# Side-chain replacements in a nanobody directed at FabG1

The target is the bacterial 3-oxoacyl-[acyl-carrier-protein] reductase FabG1.

Target sequence: MNCAGIAPAVKTVGKDGAHPLAVFSKVVTVNLVGTFNMIRLAAEAMSRNAPEATGERGVLISTASVAAYDGQIGQAAYAASKGGVVGMTLPIARDLARSGIRNMTIAPGIFGTPMLFAMPQEVQDALAAGVPFPSRLGTPADYAKLVQQILTNEMLNGEVIRLDGAIRLAPK

Starting nanobody, numbered sequentially like the target and not by an antibody scheme: QLQLVESGGGLVQAGGSMRLSCAASGTIDVKQFGWHRQAPGKQRELVAKIYDKETEYDDSVKGRFTISRDNTKNTVYLQMNSLKVEDTAVYYCAAQSSIWESGFYWGQGTQVTVSS

This is the structural model for those sequences.
Amino acid sequence: MNCAGIAPAVKTVGKDGAHPLAVFSKVVTVNLVGTFNMIRLAAEAMSRNAPEATGERGVLISTASVAAYDGQIGQAAYAASKGGVVGMTLPIARDLARSGIRNMTIAPGIFGTPMLFAMPQEVQDALAAGVPFPSRLGTPADYAKLVQQILTNEMLNGEVIRLDGAIRLAPK
Amino acid sequence: QLQLVESGGGLVQAGGSMRLSCAASGTIDVKQFGWHRQAPGKQRELVAKIYDKETEYDDSVKGRFTISRDNTKNTVYLQMNSLKVEDTAVYYCAAQSSIWESGFYWGQGTQVTVSS
């Protein structure tokens, strides 16, 4: 599973001028290029597995974000990097089909992480209240349930699944 | 990138007051500021945090310390009143740019020494 990334908030044009291109490039490199690097190496290793009875040799699961779709002010680089993970999901699945390797992407909404838990409780409560249903932050258990379905349901391939309680991010 | 510069530390007598400042420079917007401290031989601990107008304090400083921010200066403050010898520590400014980030930006720290 591919997790974690960087997300510095920088406007396209700020009071100090244009968005520094180096900051944009770093975000894309860590989040998008780093994800593809893990995919290509893991796929190569999986291609050597003996196939299951169905012909499957493995499944790749990457983490995007709902910010790939509902991008917020200051998050052009993050949204672009996660949008790239979304966009490469289907072509990688098609590349790997003859090898019996599936490729899936999960786009989480707002999940309870150590950094989010470091925020004041009122902020955490407001974020949870913004999730239509269930009206709470996502949890590692929510993510794990979807991973289990992806692992056991071979017809899930080349797709991106938002796991977000129907949230749509506000501009800020 | 984001640089955090603390100021205002120093020596103060018990019962006194001190105000710490932390200016964020660079192009990265800051969503959350926090103050942490590390006393000799102890782990770094949270003192206070602020996100927009929402604040939270460690129990040991409630009623004595006030965190605030100036949105126009991208600066966070810690007003420390009724200081105790136990408040002696290096105080660190922390910042988080967005809810999507996995870590904090940290300042270099400023020494606060409370003498009896």

All structures, and all judgements that a replacement strengthens, weakens or preserves binding, come from computation rather than measurement.

## The three binding loops

The first mutant, D29L/S97L/E101F, makes three polar binder residues hydrophobic: Asp29 in CDR1, and Ser97 and Glu101 in CDR3. Their original contacts are unknown, because the starting design, the initial incumbent, cannot be placed reliably on the target. Predicted affinity decreases. The mutant's placement is also uncertain, so no structural cause can be given.

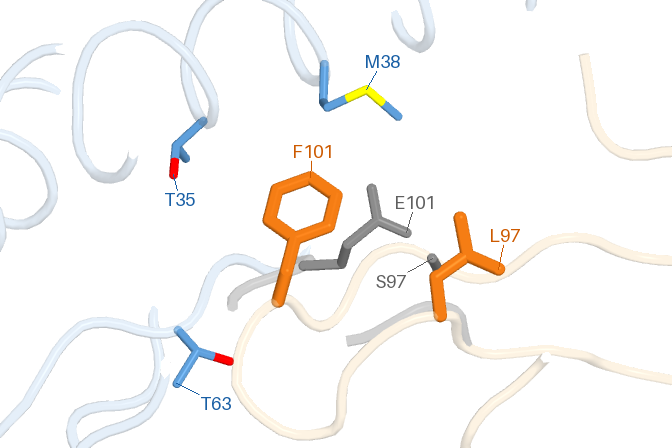
E101F and S97L near target Thr35, Met38 and Thr63, with the old binder laid onto the new pose; old side chains are gray, new ones orange and target residues blue. Each close-up shows one of several predicted models, with close polar atoms joined by dashes; the text follows the consensus of the predictions, so the two can differ.

Y105F removes the hydroxyl from Tyr105 in CDR3, whose partners are likewise unknown. The replacement is expected to hurt. The hydroxyl may be useful, but no dependable model shows how.

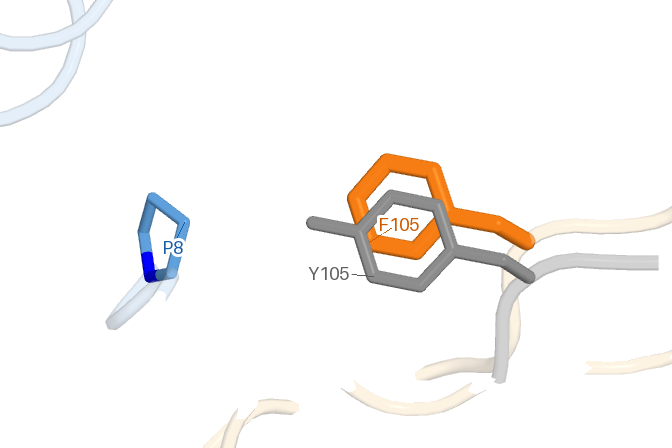
Y105F beside target Pro8.

D29K reverses the charge of Asp29 in CDR1. Computed binding goes down, and the binding mode stays unresolved. Together with the earlier leucine mutant, this tentatively suggests a preference for an acidic residue here.

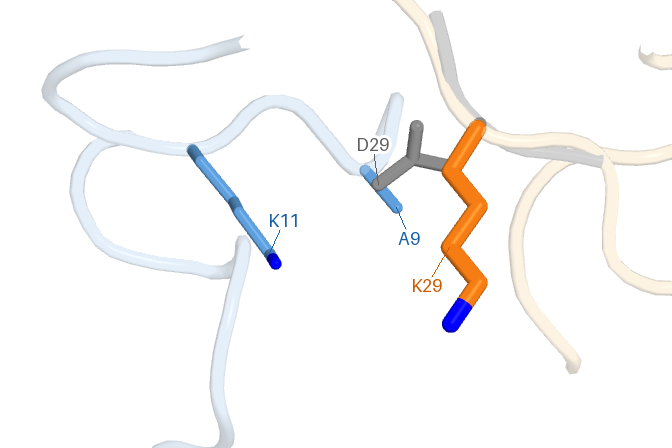
D29K with target Ala9 and Lys11.

K49M/E101L/G103Y removes charges from CDR2 and CDR3 and puts a ring in place of Gly103. The mutant is inferior by the score. It has no trustworthy pose, and the effects of its replacements cannot be separated.

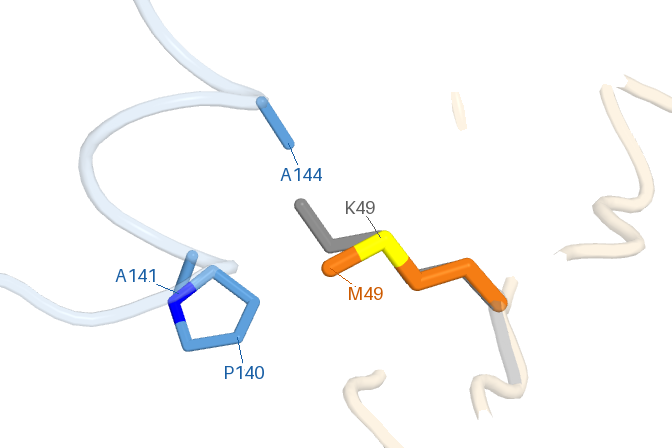
K49M near target Pro140, Ala141 and Ala144, with the old binder laid onto the new pose.

T55F/S98M/Y105A enlarges Thr55 in CDR2 and Ser98 in CDR3 while truncating Tyr105. The combination is predicted to be damaging. The geometry is too uncertain to say why, although both mutants lacking Tyr105 have fallen behind the incumbent.

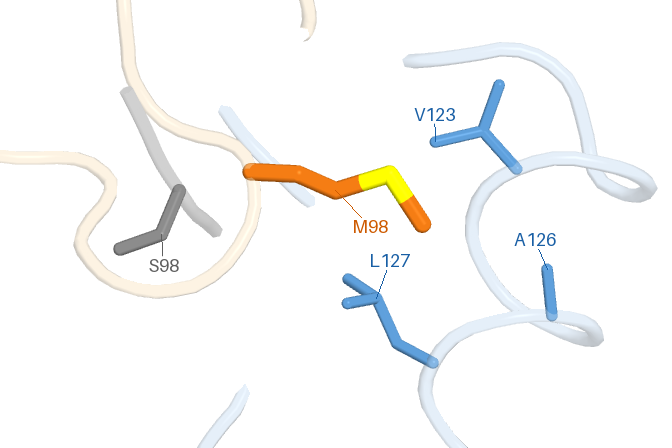
S98M near target Val123, Ala126 and Leu127, with the old binder superposed on the new pose.

I28L/I99N/S102T combines conservative replacements in CDR1 and CDR3 with an amide in place of hydrophobic Ile99. Predicted affinity decreases. Lost nonpolar surface is one possible cause, but there are no reliable contacts to support it.

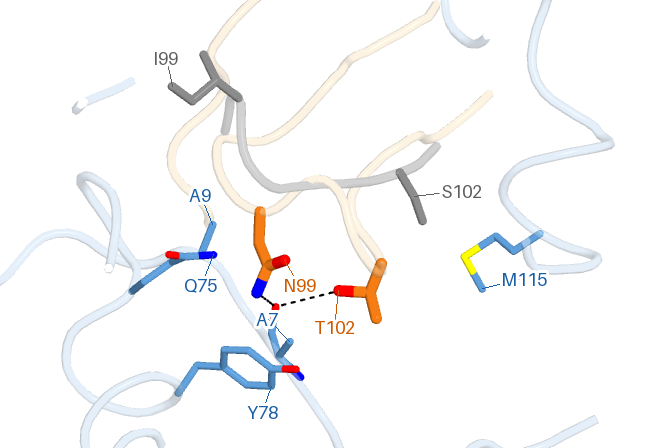
I99N and S102T among target Ala7, Ala9, Gln75, Tyr78 and Met115, with the old binder laid onto the new pose.

Q32I/K49W/G103L places a hydrophobic residue in each loop, at Gln32, Lys49 and Gly103. Computed binding goes down, again without a credible pose to explain it. The starting design remains the incumbent.

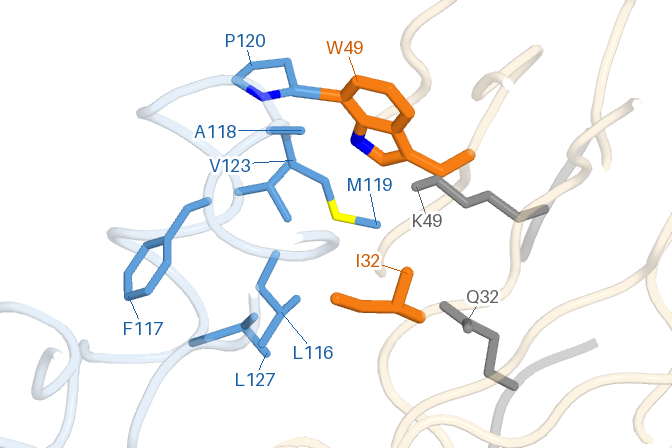
K49W and Q32I with target residues including Ala118, Met119, Pro120 and Val123.

## CDR1 and its neighbours on the target

Q32Y exchanges the amide of Gln32, which has no assignable contacts, for a phenol ring. The replacement is predicted to be advantageous, and the mutant becomes the incumbent. The complex can now be modelled with confidence, with Tyr32 resting against Met119 in a target loop. Aromatic rings pair well with the polarizable, sulfur-containing side chain of methionine, which plausibly helps settle the binder in one orientation.

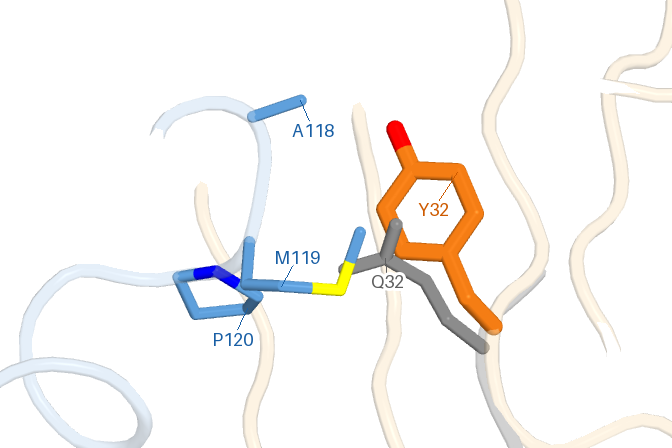
Q32Y with target Ala118, Met119 and Pro120.

G26H adds a side chain at Gly26, which only grazes target Asp16. It is predicted to be tolerated, with essentially no change, and is not carried forward. His26 also makes little contact with Asp16. Elsewhere, binder Thr72 gains a backbone hydrogen bond with target Lys15 and binder Ser97 meets target Pro8, while binder Lys49 loses its hydrogen bond to the backbone of target Met119. These shifts may cancel out.

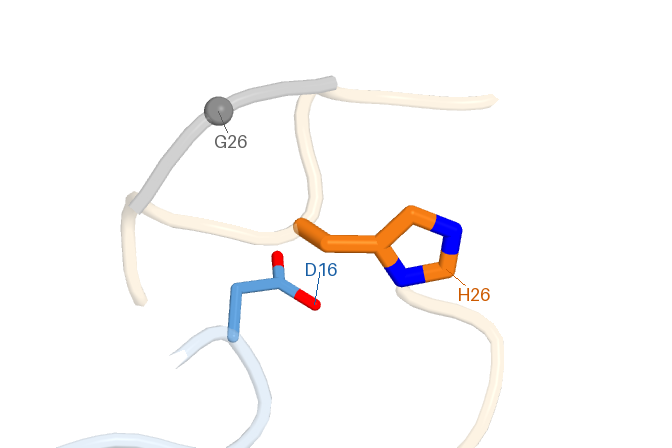
G26H beside target Asp16, with the old binder laid onto the new pose.

## CDR3 and the surface around target Met115

W100V shrinks Trp100, which lies against target Ala67, Gln75, Tyr78 and Leu169 and forms a hydrogen bond with Gln72. Predicted affinity decreases sharply. The mutant no longer has a well-defined pose, probably because valine can neither span that surface nor donate a side-chain hydrogen bond as the indole does.

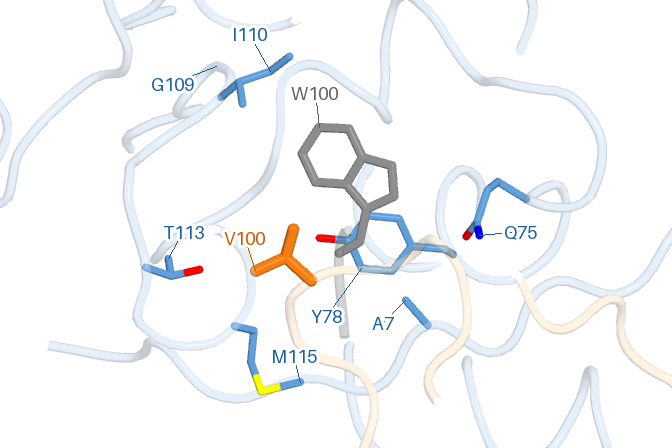
W100V laid onto the earlier design's pose, with target residues including Gln75, Tyr78, Ile110 and Met115.

F104V removes the ring of Phe104, which covers target Met115 and Ala118, both helical, and the adjoining Met119. The mutant is far inferior by the score, and its placement becomes unreliable. Hydrophobicity alone seems insufficient, as a short, branched side chain is unlikely to reach across this patch.

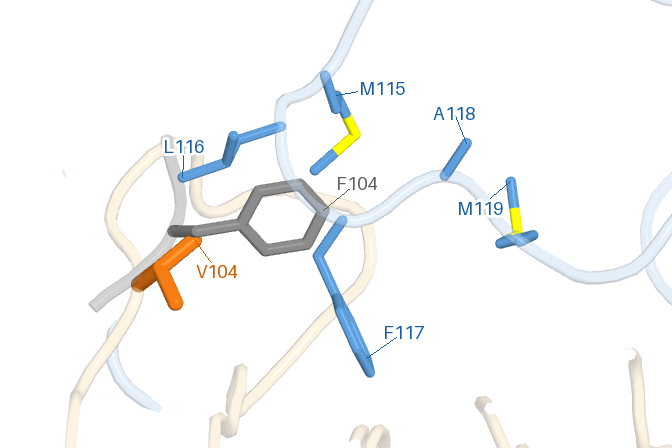
F104V with the target stretch from Met115 to Met119.

D29E/S102R/G103S alters CDR1 and CDR3 together. In the incumbent, Asp29 shares a backbone-to-backbone hydrogen bond with target Ala9, Ser102 brushes target Gly5 and Met115, and Gly103 just reaches Met115. Computed binding goes up, and all three replacements pass into the new incumbent. Glu29 keeps the hydrogen bond and adds packing against target Ala9 and Lys11. Arg102 and Ser103 retain only marginal contacts, with the arginine also skimming target Cys3. A longer acidic side chain near Lys11 is a plausible explanation that fits D29K, but no mutant isolates its contribution.

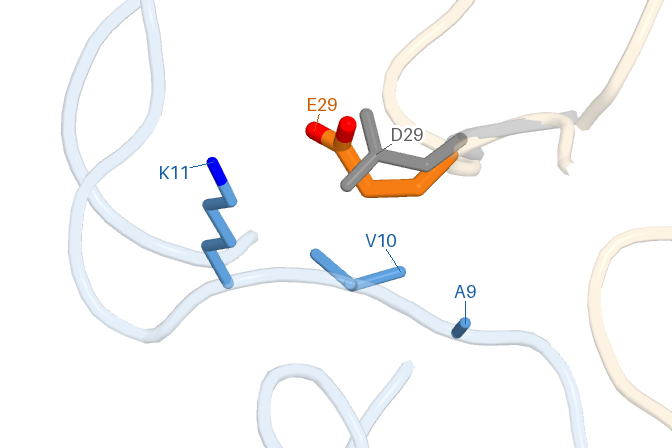
D29E with target Ala9, Val10 and Lys11.

F104L puts leucine in place of Phe104, which in this incumbent contacts target Met115 and Ala118. The replacement is expected to hurt. Leu104 keeps Met115 but loses Ala118, suggesting, as valine did, that the patch calls for the length and breadth of a ring.

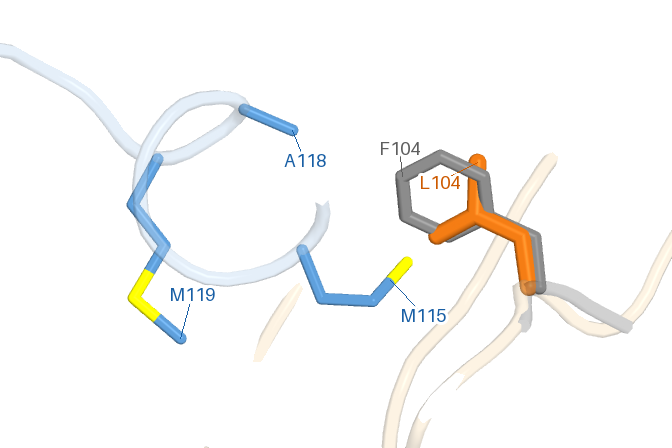
F104L with target Met115, Ala118 and Met119.

S103Y introduces a large aromatic side chain where Ser103 lightly touches target Met115. It is predicted to be severely damaging. Tyr103 makes the same faint contact, so the interface does not explain the loss. Bulk may disturb the shape of CDR3, which would agree with the earlier combined mutants carrying tyrosine or leucine here.

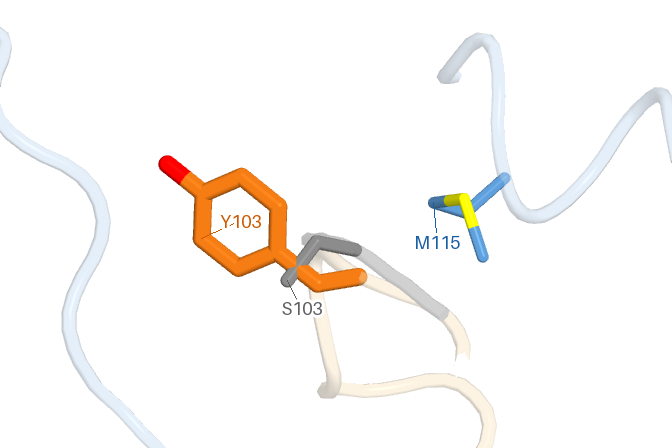
S103Y beside target Met115.

## Target Met119 and the surrounding interface

Y32V substitutes a small aliphatic residue for the CDR1 tyrosine that leans on target Met119. Computed binding goes down steeply, and the pose becomes uncertain. Both glutamine and valine fare worse than tyrosine as single replacements, so the ring is probably what matters. The earlier combined mutant containing Ile32 is consistent with this reading.

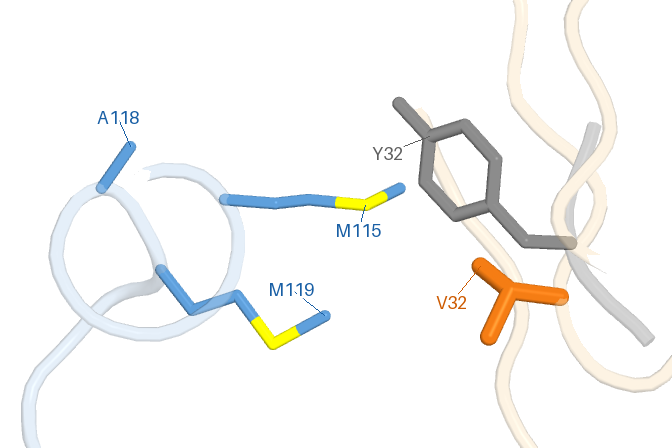
Y32V with target Met115, Ala118 and Met119.

Q96A shortens Gln96 in CDR3, which makes only glancing contact with target Met115 and Met119. Predicted affinity increases, and this mutant becomes the incumbent. Ala96 sits against Met115, while binder Ile99 gains contact with target Met119 and binder Arg102 with target Ala4. In exchange, binder Ser98 loses its hydrogen bond to the backbone of target Ala7, Ile99 leaves target Ile110, and Trp100 leaves target Tyr78. A methyl group probably suits the methionines better than a longer polar amide and lets the loop resettle against them.

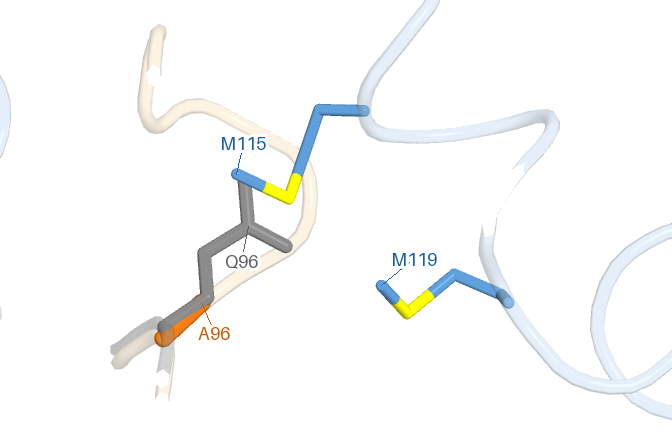
Q96A with target Met115 and Met119.

T27M/Y51D/E101Y changes all three loops. Thr27 contacts target Pro20, Tyr51 lies across target Met119, Pro120 and Val123, and Glu101 meets target Ala7. The combination is expected to hurt greatly, and the incumbent is retained. No reliable pose remains. Trading a ring for a carboxylate on a nonpolar patch is a likely cause, although either of the other replacements could contribute.

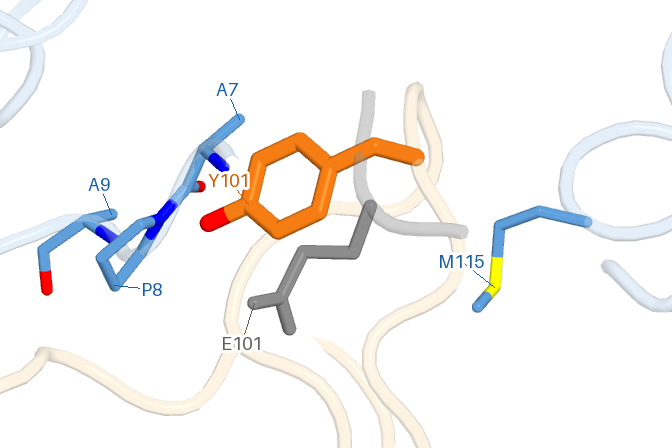
E101Y laid onto the earlier design's pose, with target Ala7, Pro8, Ala9 and Met115.

## The interface as a whole

The best design overall carries D29E/Q32Y/Q96A/S102R/G103S. It is far superior to the starting design by the score, and its interface is predicted with confidence.

Final sequence: QLQLVESGGGLVQAGGSMRLSCAASGTIEVKYFGWHRQAPGKQRELVAKIYDKETEYDDSVKGRFTISRDNTKNTVYLQMNSLKVEDTAVYYCAAASSIWERSFYWGQGTQVTVSS

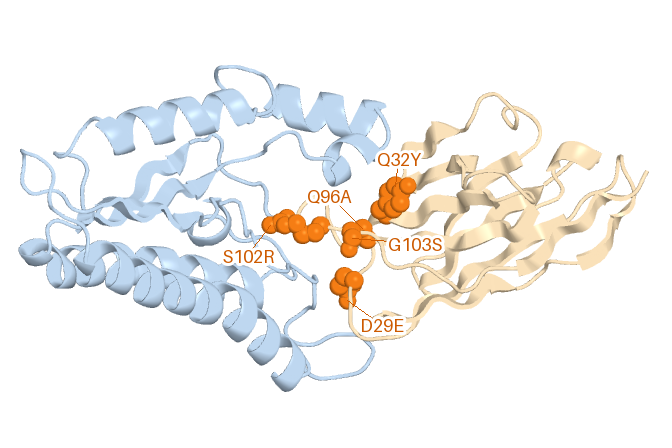
The whole final complex, with the target pale blue, the binder pale orange and side chains that differ from the start as orange spheres.

The predictions favor a binder that covers the nonpolar target surface from Met115 to Leu127 with rings and compact hydrophobic groups. The clearest preferences are tyrosine at binder position 32 against Met119, phenylalanine at 104 against Met115 and Ala118, and a small alanine at 96 against Met115. Tryptophan at 100 supplies another anchor, hydrogen bonding to target Gln72 and contacting Ile110 and Leu169.

Binder Tyr51 and Ile99 extend the nonpolar cover, while Lys49 and Glu56 form hydrogen bonds to the target backbone at Ala118 and Gln121, respectively. On the target loop around Ala9, binder Glu29 and Ser97 also bond to the backbone, and an acidic residue at 29 appears to suit the nearby Lys11. These assignments are less certain, as they rest mostly on modelled contacts and combined mutants.

The predictions disfavor smaller aliphatic residues at binder positions 32, 100 and 104, a bulky side chain at 103 and, at least in the starting design, lysine at 29 or loss of the Tyr105 hydroxyl. Simply adding hydrophobic residues across the loops brings no predicted gain in these mutants. Nonpolar side chains appear to be favored where their size matches the target surface they face.